# Swapping side chains on a minibinder against an IS200-like transposase domain

The target is a transposase IS200-like domain-containing protein from Planctomycetota.

Target sequence: MKPRRVDDAPYVHFVTLSCYHRRKLLTRDQPKRILLGVLADELERHQARCAGFVIMQDHVHILLWLPVIQQLSRFMQLWKGRSSRNIKNYFAESAPAYQSEISARDPIWQVRYYSFEIYSDQKLQEKLQYLHLNPVRAGLAKKAVDWRWSSARWYEQGRTVGVPISWVQ

Starting binder sequence: MIFISDEQLKELEKLKDKIIKKNPELKQRLNYIFYLLKTKLEKVGNGYIIETEKFIAFLKKFERIVNE

This is the structural model for those sequences.
């Protein structure tokens, strides 16, 4: 039996998307820019909102609001497909070291993603902190705001972060 | 170290709520920096203690968000 939905609550999904075989395919800046550019476009197309994100070297967390239930799989299909195609083109054109580490036929992403719904402001704040601290816990940054590939700088400093961050209330 | 009483924290929360009422688009950002503040508070009696520089950093974030 599916959990009861709260009709007047925001439909926020915490989503984790991992690189194929946990490869560190997102270490360079350009794959991250591609990922965020496609995300921004898909947000607009679906009238969706991003409440926060972090891009790690081998996975991504995003807090995603969708106006219609059951829309998540379609959104993720399009975002994963378009980003995979564009990132693979980048590797083929510009990154011999990455090209030698991946087969041209391998996908960028794992087939499945993990997700769960967030129904409260308190849980939303907890997950925002969780994703912003992920680079610190991984030793990639000393402070959350030192990792430019997350929404931390938008929340704490008002800086643009490569994708619109929106109020999901 | 700075001590912040329960009453002082309530007044700070009321100020946040007033600002959000006039500027609803700031709700998520303000709620988040208040959440971060609370993770740095240590309960002592009828209030909290916090490192002075951490509280100053919070005040700077709050002021920046309000003035954007």
């Amino acid at each position: 039996m599916k959990p009861r939905r709260v009709d007047d609550a925001p439909y926020v999904h915490f989503v984790t998307l991992s690189c194929y075989h946990r490869r560190k395919l997102l270490t360079r800046d350009q794959p991250k820019r591609i990922l965020l550019g496609v995300l921004a476009d898909e947000l607009e197309r679906h009238q969706a909102r991003c409440a926060g994100f972090v891009i790690m070297q081998d996975h991504v967390h995003i807090l995603l609001w969708l106006p219609v239930i059951q829309q998540l799989s379609r959104f993720m299909q399009l975002w994963k497909g378009r980003s995979s195609r564009n990132i693979k083109n980048y590797f083929a054109e510009s990154a011999p070291a990455y090209q030698s580490e991946i087969s041209a036929r391998d996908p960028i992403w794992q087939v499945r993603y993990y997700s769960f719904e967030i129904y409260s402001d308190q849980k939303l704040q907890e997950k925002l902190q969780y994703l912003h601290l992920n680079p610190v816990r991984a030793g990639l940054a000393k402070k959350a705001v030192d990792w430019r590939w997350s929404s931390a700088r938008w929340y704490e400093q008002g800086r643009t972060v490569g994708v619109p961050i929106s109020w999901v209330q | 170290m700075i001590f912040i009483s329960d009453e002082q924290l309530k007044e700070l929360e009321k100020l946040k709520d007033k600002i959000i009422k006039k500027n609803p688009e700031l709700k998520q950002r303000l709620n988040y920096i208040f959440y971060l503040l609370k993770t740095k508070l240590e309960k002592v009696g009828n209030g909290y203690i916090i490192e002075t520089e951490k509280f100053i950093a919070f005040l700077k974030k709050f002021e920046r968000i309000v003035n954007e």

All structures and binding effects here are computed predictions that only experiments could confirm.

## Step 1: Leucine 36 to lysine

Assuming the binder acquires the leucine 36 to lysine swap, the complex is predicted to be less stable. Leu36, on the binder's second helix, rests against target Gln129 and Glu156. Lysine trades that packing for a salt bridge to Glu156, while binder Arg29 gains a hydrogen bond to the target backbone and binder Arg64 loses one. Binder Lys61 already pairs with Glu156, so another positive charge may add too little to repay the lost packing.

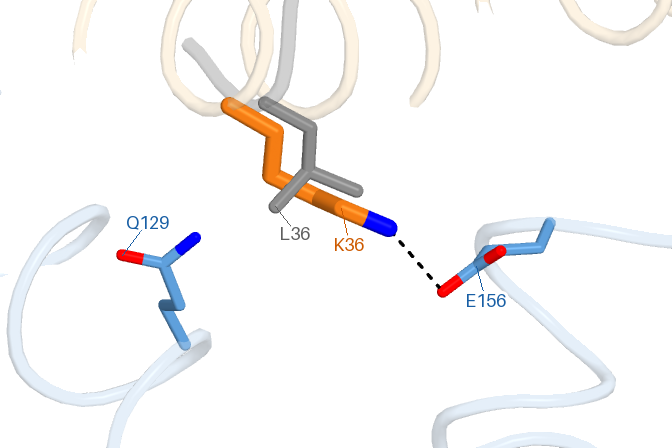
Leucine 36 to lysine, with the old side chain in gray, the new one in orange, and target Gln129 and Glu156 in blue. These views use one predicted model apiece and draw its polar contacts as dashes; the discussion ignores those that don't recur across predictions.

## Step 2: Lysine 27 to tyrosine, arginine 29 to threonine, tyrosine 35 to leucine

Honestly, the mutant combining lysine 27 to tyrosine, arginine 29 to threonine and tyrosine 35 to leucine looks like a big step backward in the prediction. In the starting binder, Lys27 forms a salt bridge with target Asp121, Arg29 lies against target Trp154 and Tyr155, and Tyr35 covers target Gln125, Glu126 and Gln129. The variant cannot be placed reliably, and no single swap can be blamed.

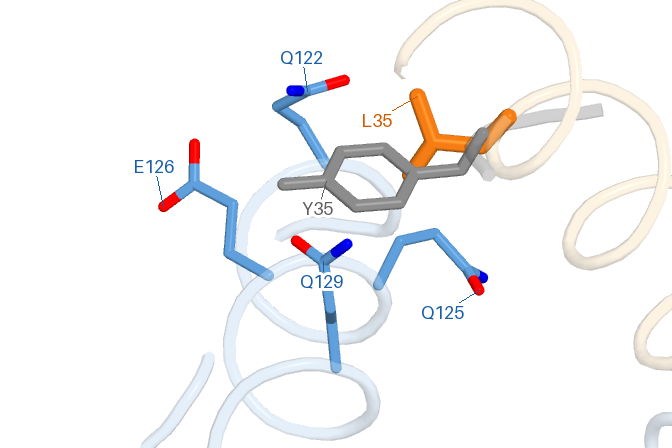
Tyrosine 35 to leucine near target Gln125, Glu126 and Gln129, with the variant overlaid on the earlier design's pose.

## Step 3: Tyrosine 32 to phenylalanine

The tyrosine 32 to phenylalanine variant is predicted to bind far less avidly than the current lead, still the starting design. From the second helix, binder Tyr32 nestles among target Gln125, Leu128, Gln129, His132 and Tyr155, and hydrogen bonds to His132. Phenylalanine lacks only the hydroxyl, yet no dependable binding mode emerges, which suggests that this bond helps anchor the ring.

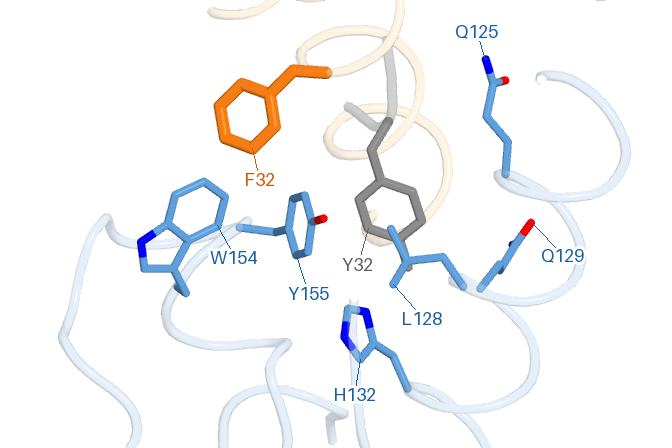
Tyrosine 32 to phenylalanine among target Leu128, Gln129, His132 and Tyr155.

## Step 4: Glutamine 28 to proline

With glutamine 28 swapped to proline, the complex is expected to be more stable. Binder Gln28, early in the second helix, touches target Leu124, Tyr155 and Trp167, and hydrogen bonds to Tyr155 and the backbone of Ser166 and Val168. Proline instead sits against target Trp154 and Trp167, while binder Tyr32 loses touch with target Gln125.

A compact nonpolar ring plausibly suits the tryptophans well enough to outweigh the lost hydrogen bonds, and proline is often comfortable near the start of a helix. This variant becomes the current lead.

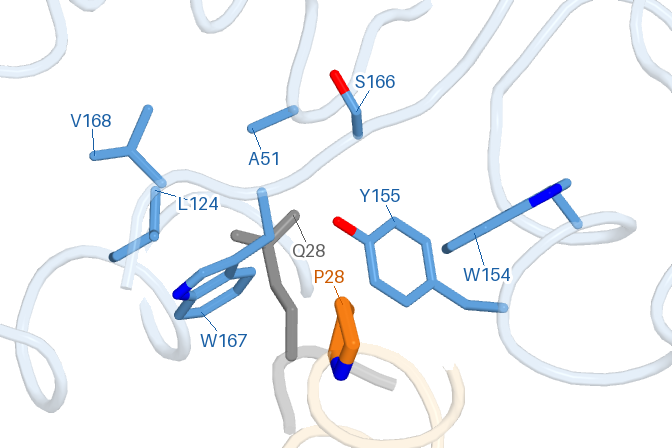
Glutamine 28 to proline beside target Trp154, Tyr155 and Trp167.

## Step 5: Asparagine 31 to tyrosine, tyrosine 35 to histidine, glutamate 42 to lysine

The mutant carrying asparagine 31 to tyrosine, tyrosine 35 to histidine and glutamate 42 to lysine looks like an improvement in the model. On the binder's second helix, His35 keeps the packing against target Gln125, Glu126 and Gln129 and adds a hydrogen bond to Gln129. Binder position 31 only grazes target Asp121 and Gln125 before and after, and position 42, on the second strand, makes no lasting contact either way.

The new bond is a tempting explanation, but this step cannot separate the swaps. All three join Pro28 in the current lead.

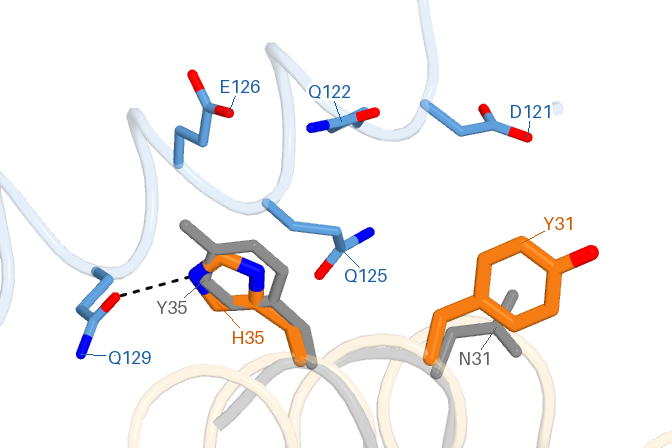
Tyrosine 35 to histidine and asparagine 31 to tyrosine, with target Asp121, Gln125, Glu126 and Gln129.

## Step 6: Tyrosine 32 to isoleucine

The tyrosine 32 to isoleucine variant is expected to bind much less avidly than the current lead. Binder Tyr32 fits against target Leu128, Gln129, His132 and Tyr155, whereas the variant has no trustworthy placement. A shorter, branched hydrocarbon cannot hydrogen bond to His132, so hydrophobicity alone appears insufficient here.

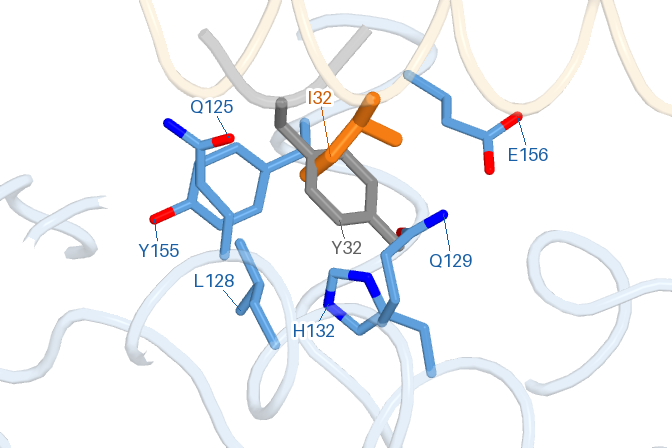
Tyrosine 32 to isoleucine, facing target Leu128, Gln129, His132 and Tyr155.

## Step 7: Proline 28 to glutamine

If the binder reverts proline 28 to glutamine, the modelled complex is less stable. Glutamine retains the contacts with target Trp154 and Trp167, reaches Ser166 and hydrogen bonds to the Trp167 backbone. Proline has now beaten glutamine in two backgrounds, so its shape or rigidity probably matters more than the extra polar contact.

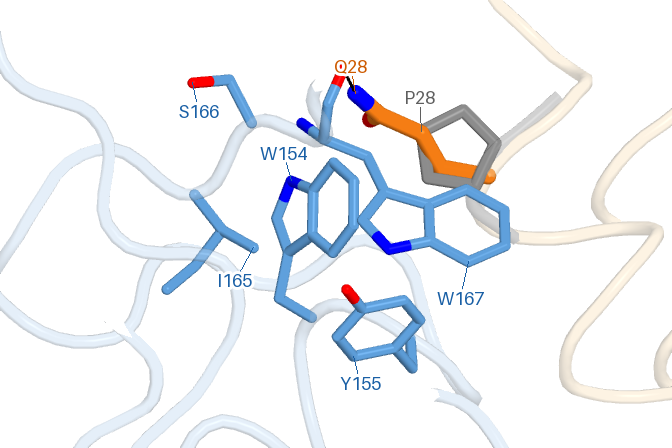
Proline 28 to glutamine next to target Trp154, Ser166 and Trp167.

## Step 8: Tyrosine 32 to methionine

Frankly, the tyrosine 32 to methionine mutant looks like a major setback for predicted binding. The model no longer settles on how the binder docks. Methionine is long and flexible, but it offers neither a flat ring for target Leu128 and Tyr155 nor a hydroxyl for target His132, which may explain the loss.

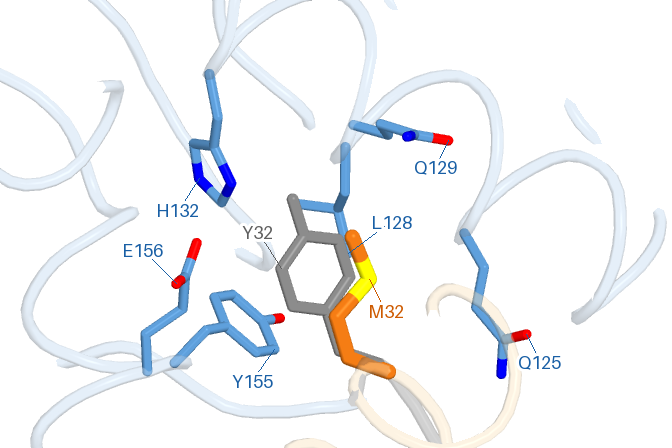
Tyrosine 32 to methionine, with target Leu128, His132 and Tyr155.

## Step 9: Arginine 29 to leucine

The arginine 29 to leucine variant is predicted to hold the target far more weakly than the current lead. Binder Arg29, on the second helix, lies along target Trp154 and Tyr155 and hydrogen bonds to the backbone of both. With leucine, the binder's position becomes uncertain. Leucine's side chain can pack but cannot donate to backbone carbonyls, so arginine's reach and polar tip seem important.

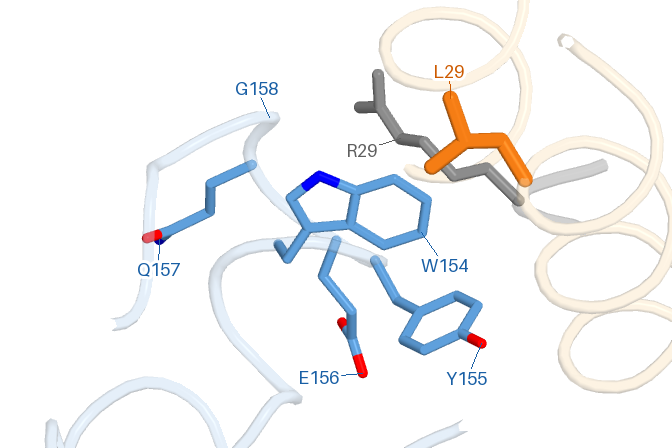
Arginine 29 to leucine alongside target Trp154, Tyr155 and Glu156.

## Step 10: Arginine 29 to threonine, tyrosine 32 to threonine, arginine 64 to serine

Assuming the binder takes arginine 29 to threonine, tyrosine 32 to threonine and arginine 64 to serine together, the computed complex is far less stable. The original side chains hydrogen bond, respectively, to the target's Trp154 and Tyr155 backbone, His132, and the Glu156 backbone. Their short replacements yield no credible docked arrangement. That fits the earlier sensitivity at binder positions 29 and 32, although each swap's share is unknown.

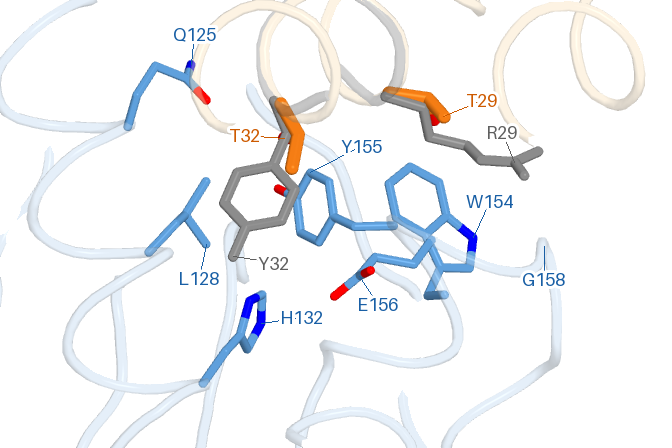
Tyrosine 32 to threonine and arginine 29 to threonine near target His132, Trp154 and Tyr155, with the variant overlaid on the earlier design's pose.

## Step 11: Histidine 35 to tyrosine

Honestly, the histidine 35 to tyrosine mutant looks like a wash in the prediction. Tyrosine covers target Gln125, Glu126 and Gln129 as histidine does, but without the hydrogen bond to Gln129. Either ring apparently serves, which suggests that the gain in step 5 owes more to binder Tyr31, Lys42 or both, though their contacts in that step do not show why. His35 stays.

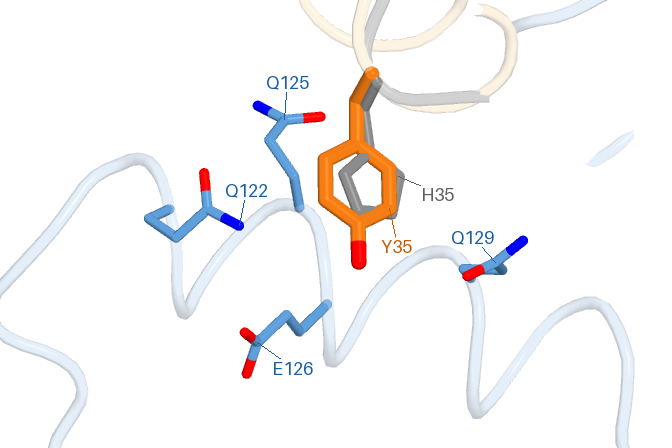
Histidine 35 to tyrosine over target Gln125, Glu126 and Gln129.

## Step 12: Lysine 61 to histidine

The lysine 61 to histidine variant is expected to bind less avidly than the current lead. Lys61, on the binder's third helix, forms a salt bridge with target Glu156. Histidine still touches the glutamate, but it is shorter and mostly neutral, and the missing salt bridge is the likely cost.

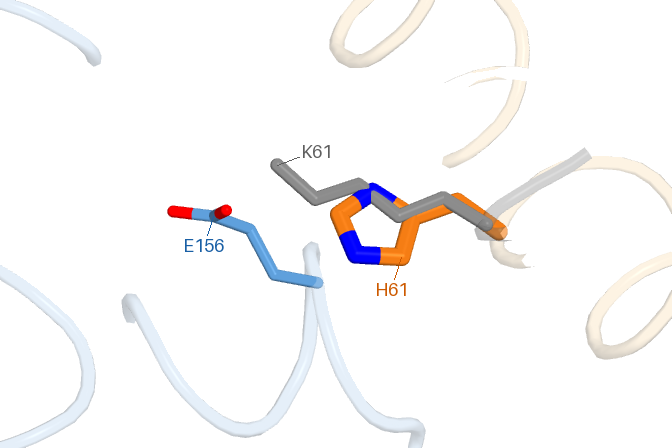
Lysine 61 to histidine opposite target Glu156.

## Step 13: Histidine 35 to serine

Swap histidine 35 to serine, and the predicted stability of the complex drops. Serine keeps the hydrogen bond to target Gln129 and the contact with Gln125, but no longer packs against Glu126 or Gln129. Binder Tyr32 picks up a contact with target Glu156. Since the bond survives, coverage of the target helix looks like the ring's main contribution.

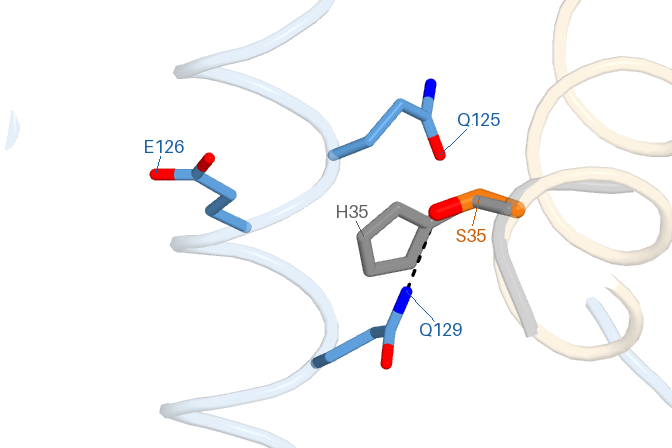
Histidine 35 to serine beside target Gln125, Glu126 and Gln129.

## Step 14: Tyrosine 32 to glutamine, lysine 61 to arginine, arginine 64 to glycine

As modelled, the mutant with tyrosine 32 to glutamine, lysine 61 to arginine and arginine 64 to glycine looks like a large step backward. In the current lead, Tyr32 engages target His132 and its neighbours, while Lys61 and Arg64 hold target Glu156 by side chain and backbone, respectively. The variant's docking is too uncertain to read contacts from. Losing Tyr32 could be enough, but the other swaps may contribute.

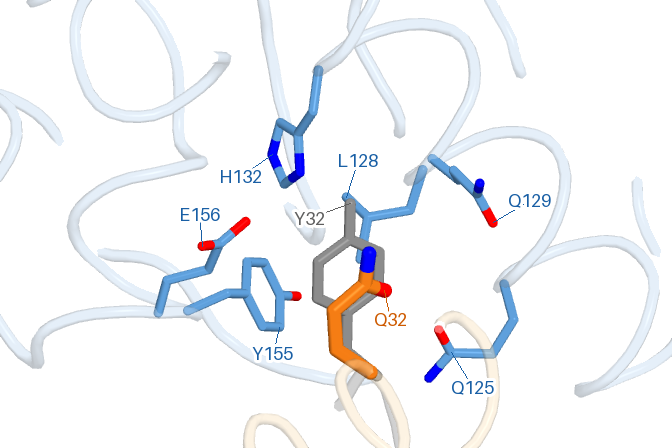
Tyrosine 32 to glutamine amid target Leu128, Gln129, His132 and Tyr155.

## Step 15: Histidine 35 to asparagine

The histidine 35 to asparagine variant is predicted to bind far less avidly than the current lead. Asparagine touches only target Gln125, giving up Glu126 and both the packing and the bond with Gln129. Binder Arg29 also loses its bond to the target Tyr155 backbone, and binder Leu36 leaves target Glu156, which binder Tyr32 now touches. This wider disturbance may explain why the penalty is so large.

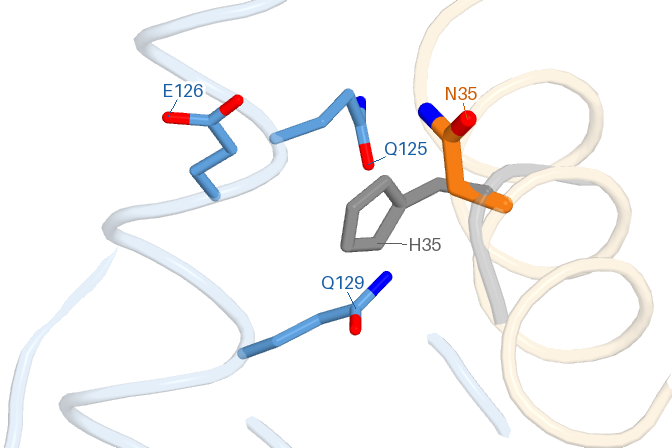
Histidine 35 to asparagine, with target Gln125, Glu126 and Gln129.

## Step 16: Arginine 64 to methionine

Assuming the binder acquires arginine 64 to methionine, the complex is expected to be about as stable as before. This third-helix position exchanges a hydrogen bond to the target Glu156 backbone for packing against Gln157, and binder Lys27 gains contact with target Trp167. Either the changes balance or the bond is worth little. The current lead keeps Arg64.

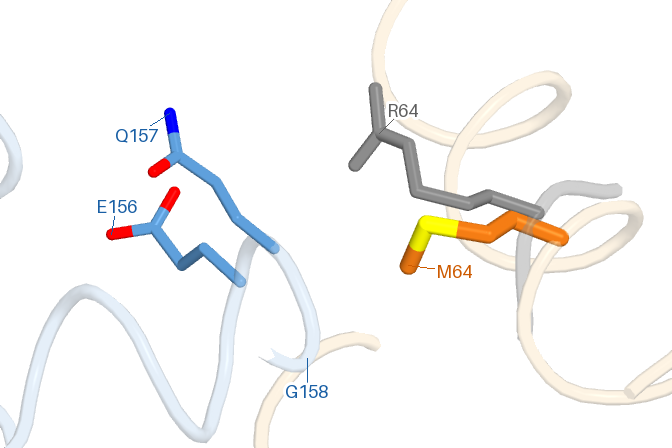
Arginine 64 to methionine near target Glu156, Gln157 and Gly158.

## Step 17: Arginine 64 to proline

The arginine 64 to proline mutant looks like a wash for predicted binding. Proline drops the bond to the target Glu156 backbone and makes no persistent contact in return. Together with the methionine result, this suggests that binder position 64 contributes little. The swap is not kept.

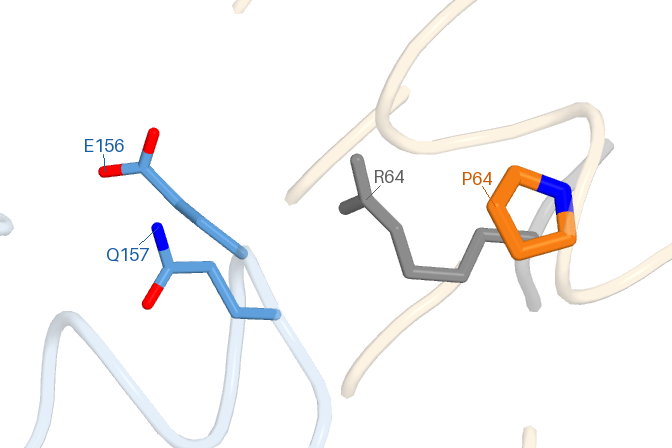
Arginine 64 to proline near target Glu156 and Gln157.

## Step 18: Tyrosine 32 to alanine

The tyrosine 32 to alanine variant is computed to bind much more weakly than the current lead. No reliable complex emerges, presumably because a methyl group can neither fill the space among target Leu128, Gln129 and Tyr155 nor hydrogen bond to His132.

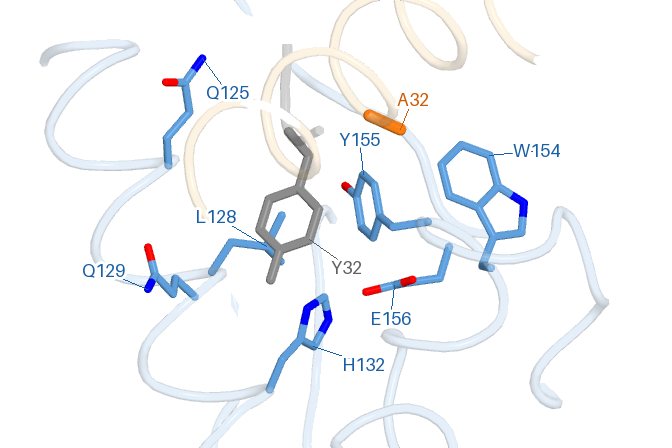
Tyrosine 32 to alanine among target Leu128, Gln129, His132 and Tyr155.

## Step 19: Threonine 52 to proline

With threonine 52 swapped to proline, the complex is predicted to be more stable. Neither residue at this position in the binder's third helix keeps contact with the target, although binder Lys27 now leans on target Trp167. That contact also appears in step 16 without a net gain, so the contacts do not explain the result. Proline might stiffen the beginning of the helix. The swap is kept.

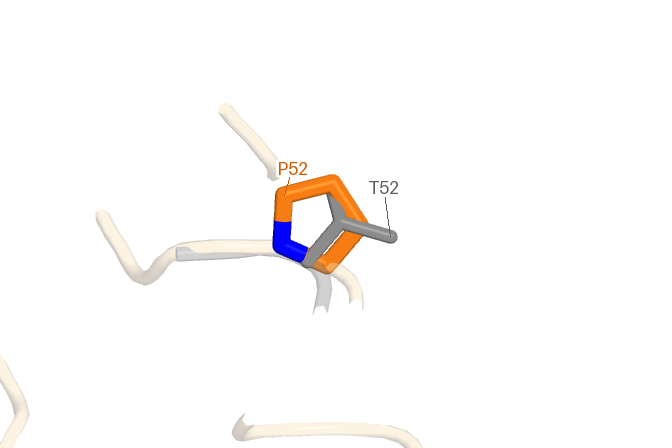
Threonine 52 to proline, with no target residue close enough to draw.

## The best design and what the target wants

The design from step 19 is the best overall and is predicted to bind far better than the start. It carries glutamine 28 to proline, asparagine 31 to tyrosine, tyrosine 35 to histidine, glutamate 42 to lysine and threonine 52 to proline.

Final binder sequence: MIFISDEQLKELEKLKDKIIKKNPELKPRLYYIFHLLKTKLKKVGNGYIIEPEKFIAFLKKFERIVNE

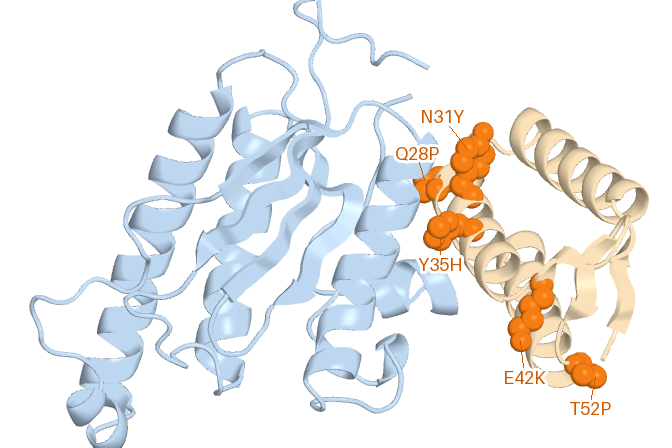
The whole final complex, with the target in pale blue, the binder in pale orange, and side chains that differ from the start as orange spheres.

Above all, the predictions favor keeping Tyr32 and Arg29 on the binder's second helix. Tyr32 supplies a ring for target Leu128, Gln129 and Tyr155 and a hydroxyl for His132, and every replacement tried fares far worse, even phenylalanine. Arg29 supplies a long hydrogen bond donor for the backbone of target Trp154 and Tyr155.

Around that core, they favor proline at binder position 28 against target Trp154 and Trp167, and a histidine or tyrosine ring at 35 across target Gln125, Glu126 and Gln129. Near target Glu156, they prefer nonpolar Leu36 and positively charged Lys61 on the binder. Binder position 64 is tolerant, and Pro52 seems to help indirectly. Binder Tyr31 ends up against target Asp121 and Trp167, but its effect is never separated from that of Lys42.

Going by the predictions, the swaps to avoid in the binder are any that remove Tyr32, along with leucine at 29, glutamine at 28, small polar residues at 35, lysine at 36 and histidine at 61.